The starting design was an 81-residue helical minibinder directed at an FCP1 homology domain-containing protein from Candidatus Roizmanbacteria.

Target sequence: MSLKTKKRVNVNKILRVGFDLDGVLLYNPARIARPIIVFFKKKFLPKEEKKFHLPKNKLQKFIWWLLHKSSFKSAAGIQEIYRLVKENKIEAYIVSARYESLKKDFENWINKIEARKYFTGIYYNNNNEQPHLFKEQVIKKLNIDIFVEDNWDIVNHLSKNTKAKIYWIYNLLDRNIKFKNRFPNLVKAVKKLI

Starting binder: SSDDELEALLELLTIPITTRIDEIFQNADDEDDPEANAEIAKLLSILIKSIASFGAKKPPSIRSNYDRAVEKLEKLKAQFN

Folding the sequences together gives this model.
């Protein structure tokens, strides 16, 4: 009868957690404003041409900039991720499906949040693959146990096509969709990890 | 054009209102937070009234877009009772 086998099994596996960047680690204040405005303006645009409302004055330039800025600040909960990494409770990964054209902004954010100090791996969609397929591929390659995502279509796809447990950060517009591991913010999602 | 500027002002009003709604939503302790739900519903009412007011000033050919946005937001507001 082995005295030690139970202990080693319990200690040997560290939880491998993947995080999307946009909408998970970064907060985008336009995340519900833009769908509302786009729905409203989509019915408004002239049929014969797709009129891009190019800004002509400083007010319009500011509004245009606000609507197209992908992220403004880091989300609350990142410091708790860092604590869990320092305590060896998780290995953390960033998996971003941003297209190659946004790579410079991505790298600026990686530096701002000091991600290389805490995340074991950082993965970016350099080949402009479809976001759900890119994320599925990385999750399987890394044997991710838990993946944190905000986009429902991607959550739905990954939950059906990977073995990873998917944590969904829902928003005001999609919160009625039933899903077991769903959270209103990163703080609550990270608390569930432990 | 003055219509373009009115649309820009509506968008400018929409961003701060929806940003505040999202902040309340993110900080709620639970999905069933009655105080958070009431404040979100109040802010949605302000947004709905603003969009409806701008839509009332539009020609009939484009007013229906504002009406549909209002209808969608009213359905969303109803979820917060």
């Amino acid at each position: 009868m082995s005295l030690k086998t139970k202990k080693r099994v319990n200690v040997n596996k560290i939880l491998r957690v993947g995080f999307d960047l946009d909408g998970v680690l970064l907060y985008n204040p336009a995340r519900i404003a833009r769908p509302i405005i786009v729905f409203f303006k989509k019915k408004f645009l002239p049929k014969e041409e797709k009129k891009f409302h190019l800004p002509k004055n400083k007010l319009q330039k500011f509004i245009w900039w606000l609507l197209h800025k992908s992220s403004f600040k880091s989300a609350a909960g990142i410091q708790e991720i860092y604590r869990l990494v320092k305590e060896n409770k998780i290995e953390a990964y960033i998996v971003s499906a941003r297209y190659e054209s946004l790579k410079k902004d991505f790298e600026n954010w990686i530096n701002k949040i000091e991600a290389r100090k805490y995340f074991t791996g950082i993965y970016y969609n350099n080949n402009n693959e479809q976001p759900h397929l890119f994320k599925e591929q990385v999750i399987k390659k890394l044997n991710i146990d838990i993946f944190v995502e905000d986009n429902w279509d991607i959550v739905n796809h990954l939950s059906k096509n990977t073995k990873a447990k998917i944590y969904w950060i829902y928003n005001l517009l999609d919160r009625n969709i039933k899903f077991k591991n769903r959270f209103p913010n990163l703080v609550k999602a990270v608390k569930k990890l432990i | 054009s003055s219509d373009d500027e009115l649309e820009a002002l509506l968008e400018l009003l929409t961003i701060p209102i929806t940003t505040r709604i999202d902040e309340i939503f993110q900080n709620a302790d639970d999905e069933d937070d009655p105080e958070a739900n009431a404040e979100i519903a109040k802010l949605l009412s302000i947004l709905i009234k603003s969009i409806a007011s701008f839509g009332a000033k539009k020609p009939p050919s484009i007013r229906s877009n504002y009406d549909r946005a209002v209808e969608k937001l009213e359905k969303l507001k109803a979820q917060f009772n």

All structures and binding effects here were computed, not measured, and may be mistaken.

Helix 1 of the binder supplied most of the interface. Its T14, I15, T18 and T19 lay along a hydrophobic stretch of the target formed by P29, I32, A33, I37, L66 and L67. Salt bridges flanked this stretch, from binder E11 to target K41 and from binder D22 to target R31. Farther along, binder I21 and F25 joined L76 and F80 of helix 3 around target L172, while at the opposite end binder L10 and Y66 rested against target F40.

## Trial 1: E11→V, T19→E, A69→M

Next to the starting design, which served as the first reference, the variant with E11→V, T19→E and A69→M was predicted to bind the target worse. It yielded no reliable bound structure. Valine could not keep the salt bridge to target K41, and glutamate put a charge where T19 had met target P29. Either could have hurt, as could the longer side chain at position 69 near target F39. The reference stayed.

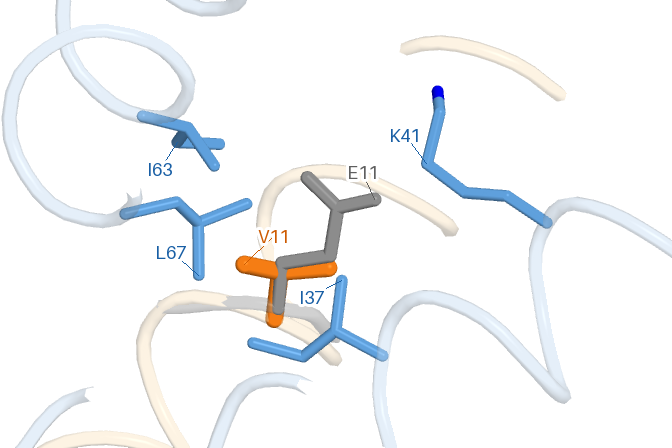
E11→V near target I37, K41 and I63, with the old side chain in gray, the new one in orange and target residues in blue. Here and below, any dashes link polar atoms that lie close in one sampled model; a bond that most other predictions lack is treated as absent in the text.

## Trial 2: Q79→E

No effect on affinity was expected from Q79→E. On helix 3, Q79 had only grazed target R175 and N176. Glutamate formed a salt bridge with R175, while binder L73 lost its contact with target I36. The two changes may have offset each other, or the ion pair may have been worth little in water. The replacement was not kept.

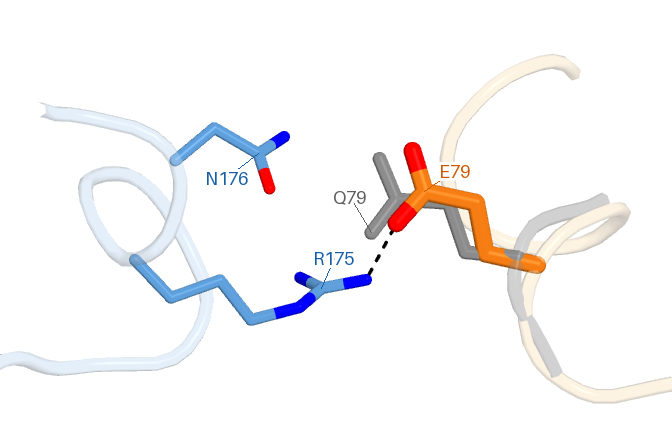
Q79→E beside target R175 and N176, with the old binder laid onto the new pose.

## Trial 3: F25→H

Once the binder took on F25→H, its predicted engagement with the target was enhanced. Near the end of helix 1, F25 had nestled among target Y170, N171, L172 and R175. Histidine gave up N171, kept the other three and added a hydrogen bond to R175. A flat ring with polar nitrogens probably suited this partly polar site better than a plain hydrocarbon ring. This variant became the reference.

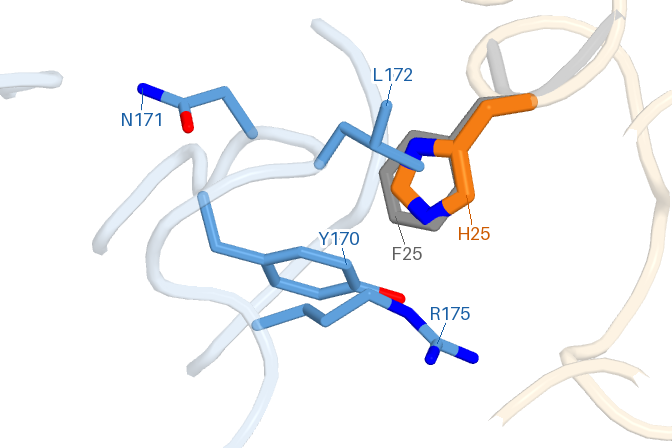
F25→H among target Y170, N171, L172 and R175.

## Trial 4: E23→L

Modelled engagement of the target by the E23→L variant persisted essentially unchanged. E23, on helix 1, had hardly reached target Y27, whereas leucine lay against both Y27 and P29. The added nonpolar contact brought no evident benefit, and E23 was retained.

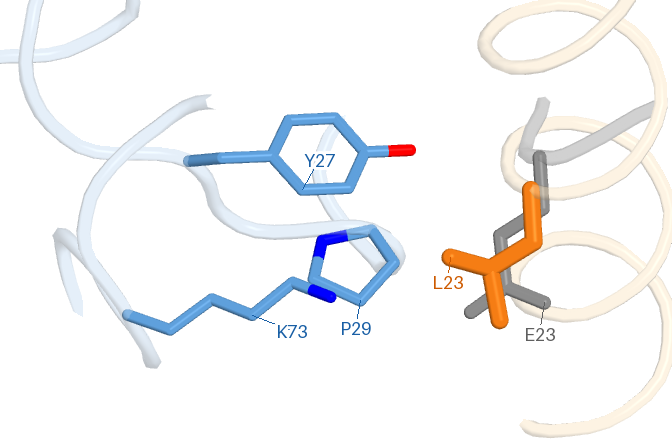
E23→L beside target Y27 and P29.

## Trial 5: I15→L, D22→Y, H25→Y

Compared with the reference, the variant carrying I15→L, D22→Y and H25→Y was predicted to bind far worse. It could not be placed on the target with confidence. In the reference, I15 had touched target L66 and L67, D22 had bonded to target Y27 and R31, and H25 to target R175. Exchanging the small acid at position 22 for a bulky neutral ring was a plausible cause, but the three helix 1 replacements were not separated. None was kept.

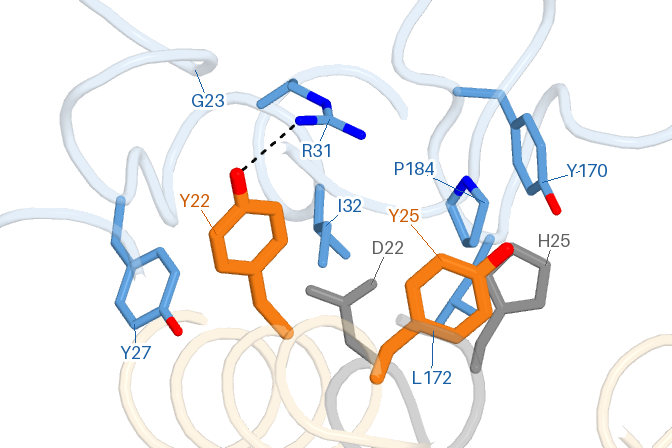
D22→Y and H25→Y with target Y27, R31, I32, Y170 and L172.

## Trial 6: I62→L, A69→L

The computed effect of I62→L with A69→L on affinity was detrimental. Position 62, in the loop before helix 3, went from no lasting contact to a marginal one with target F44. A69 had met only target F39, and leucine reached I36 and F40 as well, but binder T14 parted from target I37. The larger side chain may have nudged helix 1 out of place, although I62→L could have contributed. The reference stood.

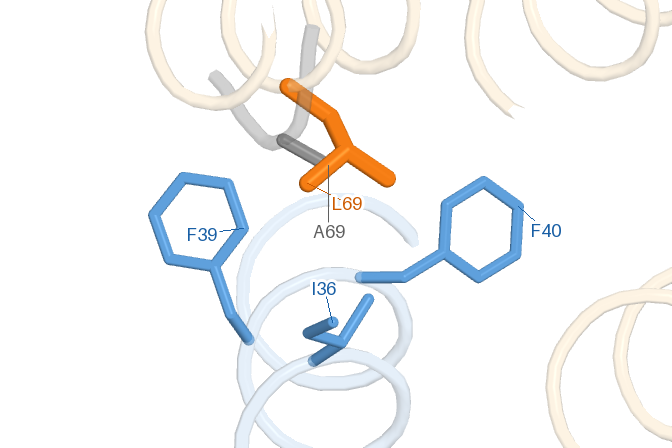
A69→L against target I36, F39 and F40.

## Trial 7: E11→D

With E11→D in the binder, engagement with the target was expected to be impaired. Aspartate preserved the contacts with target I37 and I63 but lost the salt bridge to K41. Since the charge was the same, a side chain one methylene shorter probably lacked the reach. A new contact between binder A69 and target F40 did not compensate, and E11 stayed.

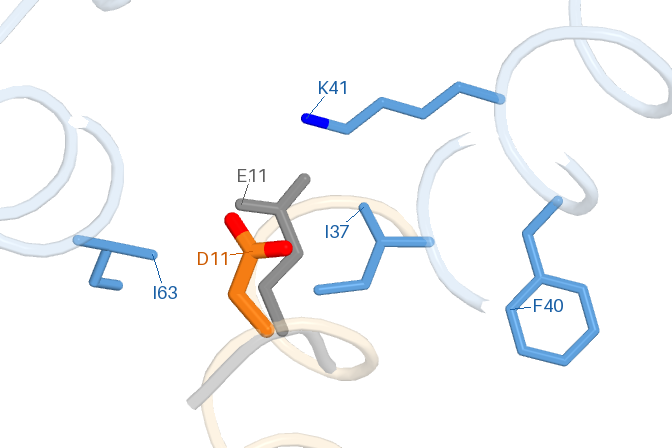
E11→D among target I37, F40, K41 and I63.

## Trial 8: H25→I, L47→V

For the variant with H25→I and L47→V, predicted engagement of the target waned sharply. No dependable pose emerged. Isoleucine offered neither the ring that had lain against target Y170 and L172 nor a side-chain hydrogen bond to R175. L47, on helix 2, had only brushed target I36, so position 25 seemed the likelier cause, though valine could also have weakened the binder's fold. Both were dropped.

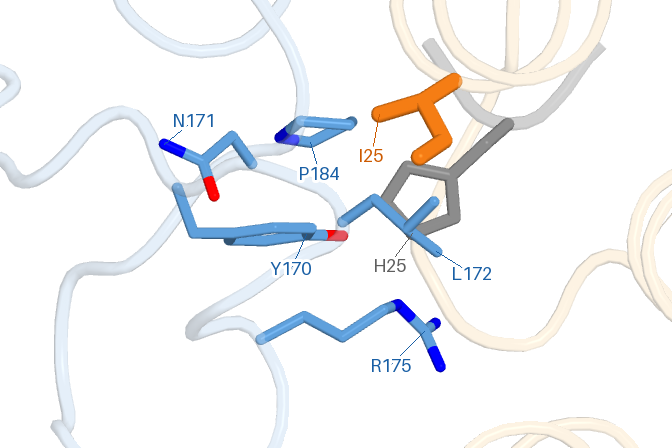
H25→I with target Y170, L172, R175 and P184.

## Trial 9: R68→Q

Set against the reference, the R68→Q variant was computed to bind worse. On helix 3, R68 had sat close to target K43, another positive charge. Glutamine removed that apparent repulsion but found no stable partner, and binder I15 shifted from target L66 to I37. The local contacts did not explain the result. R68 remained.

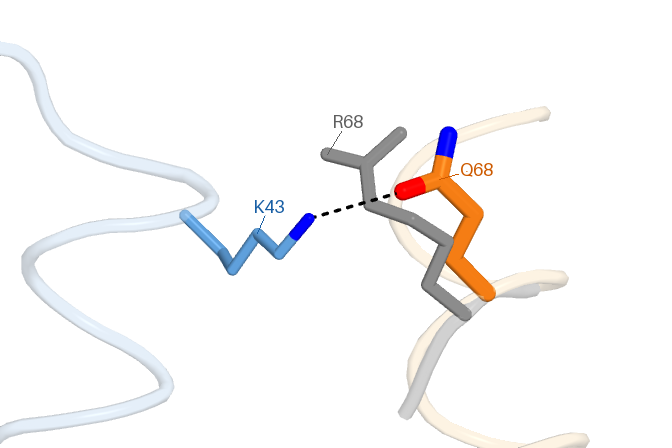
R68→Q near target K43, with the old binder superposed on the new pose.

## Trial 10: D4→P, L12→M, I15→L

The predicted effect of D4→P, L12→M and I15→L on affinity was strongly detrimental. The bound arrangement was too uncertain to read. D4 had lain at the fringe of target K56 and Q60, and L12 at the fringe of target L59 and I63. I15→L had now appeared in two large losses, suggesting that side-chain shape mattered against target L66 and L67, but it had company both times. The reference was unchanged.

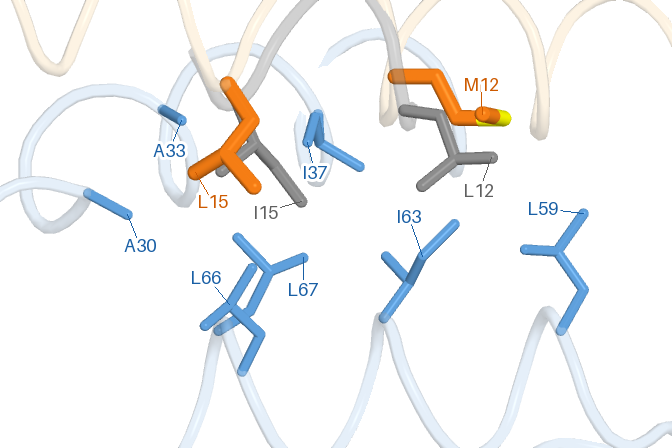
I15→L and L12→M facing target L59, I63, L66 and L67.

## Trial 11: Q26→M

When the binder took on Q26→M, its modelled engagement with the target improved. At the end of helix 1, both residues leaned on target Y27 and made a backbone hydrogen bond to target N185. The contacts therefore gave no clear reason, though a flexible nonpolar side chain may have suited the tyrosine ring better than an amide. M26 joined H25 in the new reference.

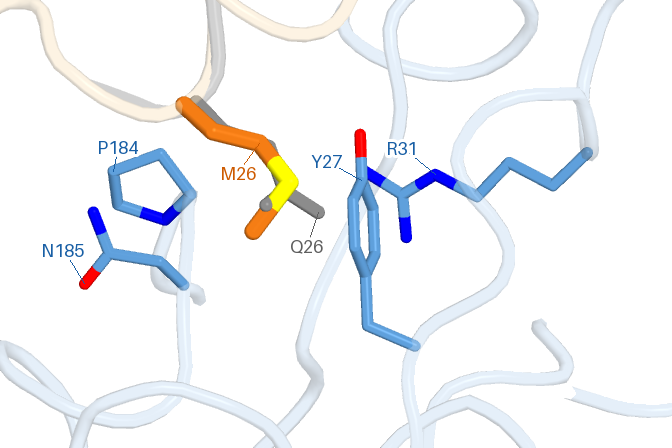
Q26→M with target Y27, R31, P184 and N185.

## Trial 12: I21→L, A69→T

Computed engagement of the target by the variant with I21→L and A69→T intensified. Leucine met target L172 as isoleucine had. T69 kept target F39, added F40 and hydrogen-bonded to the F40 backbone. Binder H25 also gained contact with target P184 and a hydrogen bond to the Y170 backbone. A small hydroxyl-bearing residue may have fitted position 69 better than leucine or methionine, but none of the three was tested alone. Both replacements entered the reference.

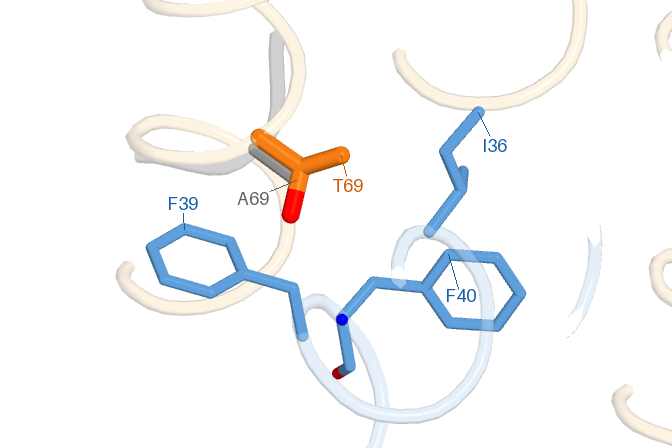
A69→T beside target I36, F39 and F40.

## Trial 13: D29→N, L47→F

Relative to the reference, the variant with D29→N and L47→F was predicted to bind much worse. In the loop after helix 1, neutral asparagine lost the salt bridge from D29 to target K188. F47 made no steady target contact, and binder A8, L12 and L21 came away from target L59, I63 and L172, respectively. The lost charge, a helix bundle distorted by phenylalanine, or both could have been responsible. Neither replacement was carried forward.

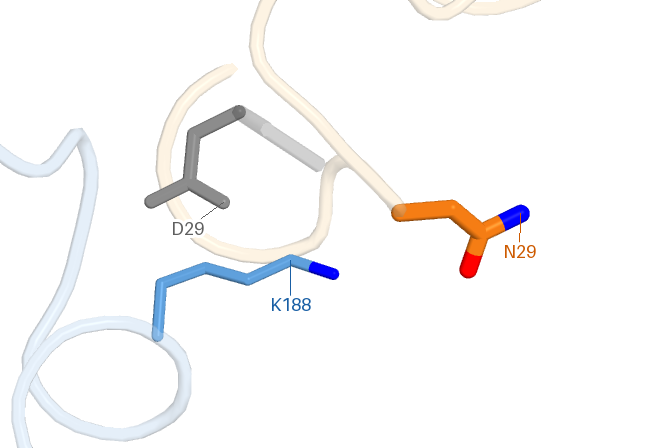
D29→N near target K188, with the old binder overlaid on the new pose.

## Trial 14: D30→T, Y66→I

The expected effect of D30→T with Y66→I on affinity was severely detrimental. Loop position 30 traded a faint contact with target K188 for one with R175. On helix 3, isoleucine still met target F40, and binder E7 gained a salt bridge to target K41. These contacts did not account for the loss, which may have involved loop shape or the missing aromatic ring. The reference held.

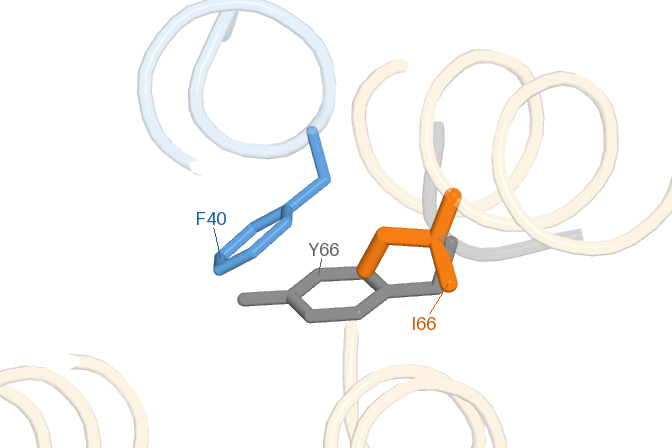
Y66→I against target F40.

## Trial 15: L21→I, D29→E, R68→K

With L21→I, D29→E and R68→K in the binder, engagement with the target was predicted to be enhanced. Position 21 returned to isoleucine, still against target L172. E29 made a backbone hydrogen bond to target K188 in place of the salt bridge, and K68 settled against target F39, which arginine had only skimmed. Binder I15 gained target A33, H25 returned to target R175 at the cost of P184 and the Y170 backbone bond, and D22 lost its packing against target R31. No single replacement could be credited, and all three were kept.

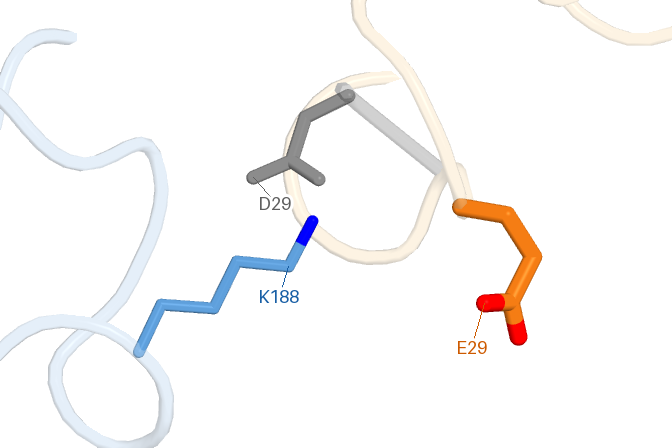
D29→E near target K188, with the old binder laid onto the new pose.

## The final design

The trial 15 variant was the best overall and was predicted to bind far better than the start. It carried F25→H, Q26→M, D29→E, R68→K and A69→T.

Final binder: SSDDELEALLELLTIPITTRIDEIHMNAEDEDDPEANAEIAKLLSILIKSIASFGAKKPPSIRSNYDKTVEKLEKLKAQFN

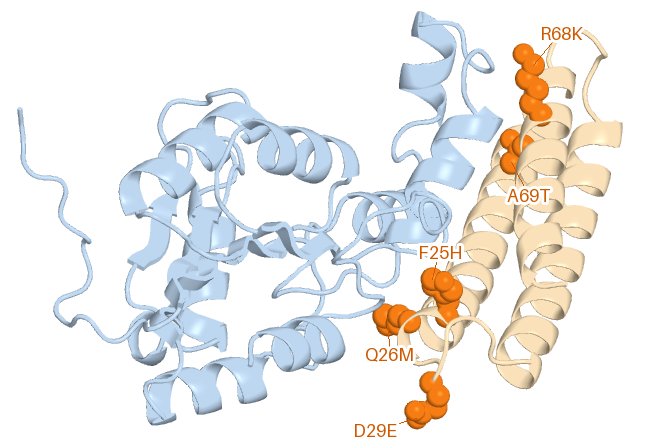
The whole final complex, with the target in pale blue, the binder in pale orange and side chains that differ from the start as orange spheres.

The predictions favored a binder whose first helix laid T14, I15, T18 and T19 along the target's hydrophobic stretch, with an acid on either side: a glutamate at 11, long enough to reach target K41, and an aspartate at 22 for target Y27 and R31. The clearest gains, each tested alone, came from histidine at 25, a polar ring beside target R175, and methionine at 26 against target Y27. Nonpolar side chains at 21, 76 and 80 surrounded target L172. With support only from combined replacements, the predictions also favored an acid at 29 near target K188, and binder Y66, K68 and T69 over target F39 and F40.

They disfavored shortening the acid at 11 and placing glutamine at 68. Leucine at 15, tyrosine at 22, tyrosine or isoleucine at 25, valine or phenylalanine at 47, and large nonpolar residues at 69 appeared only in losing combinations and remained suspect. Extra contacts at the rim, from leucine at 23 or glutamate at 79, brought no predicted gain.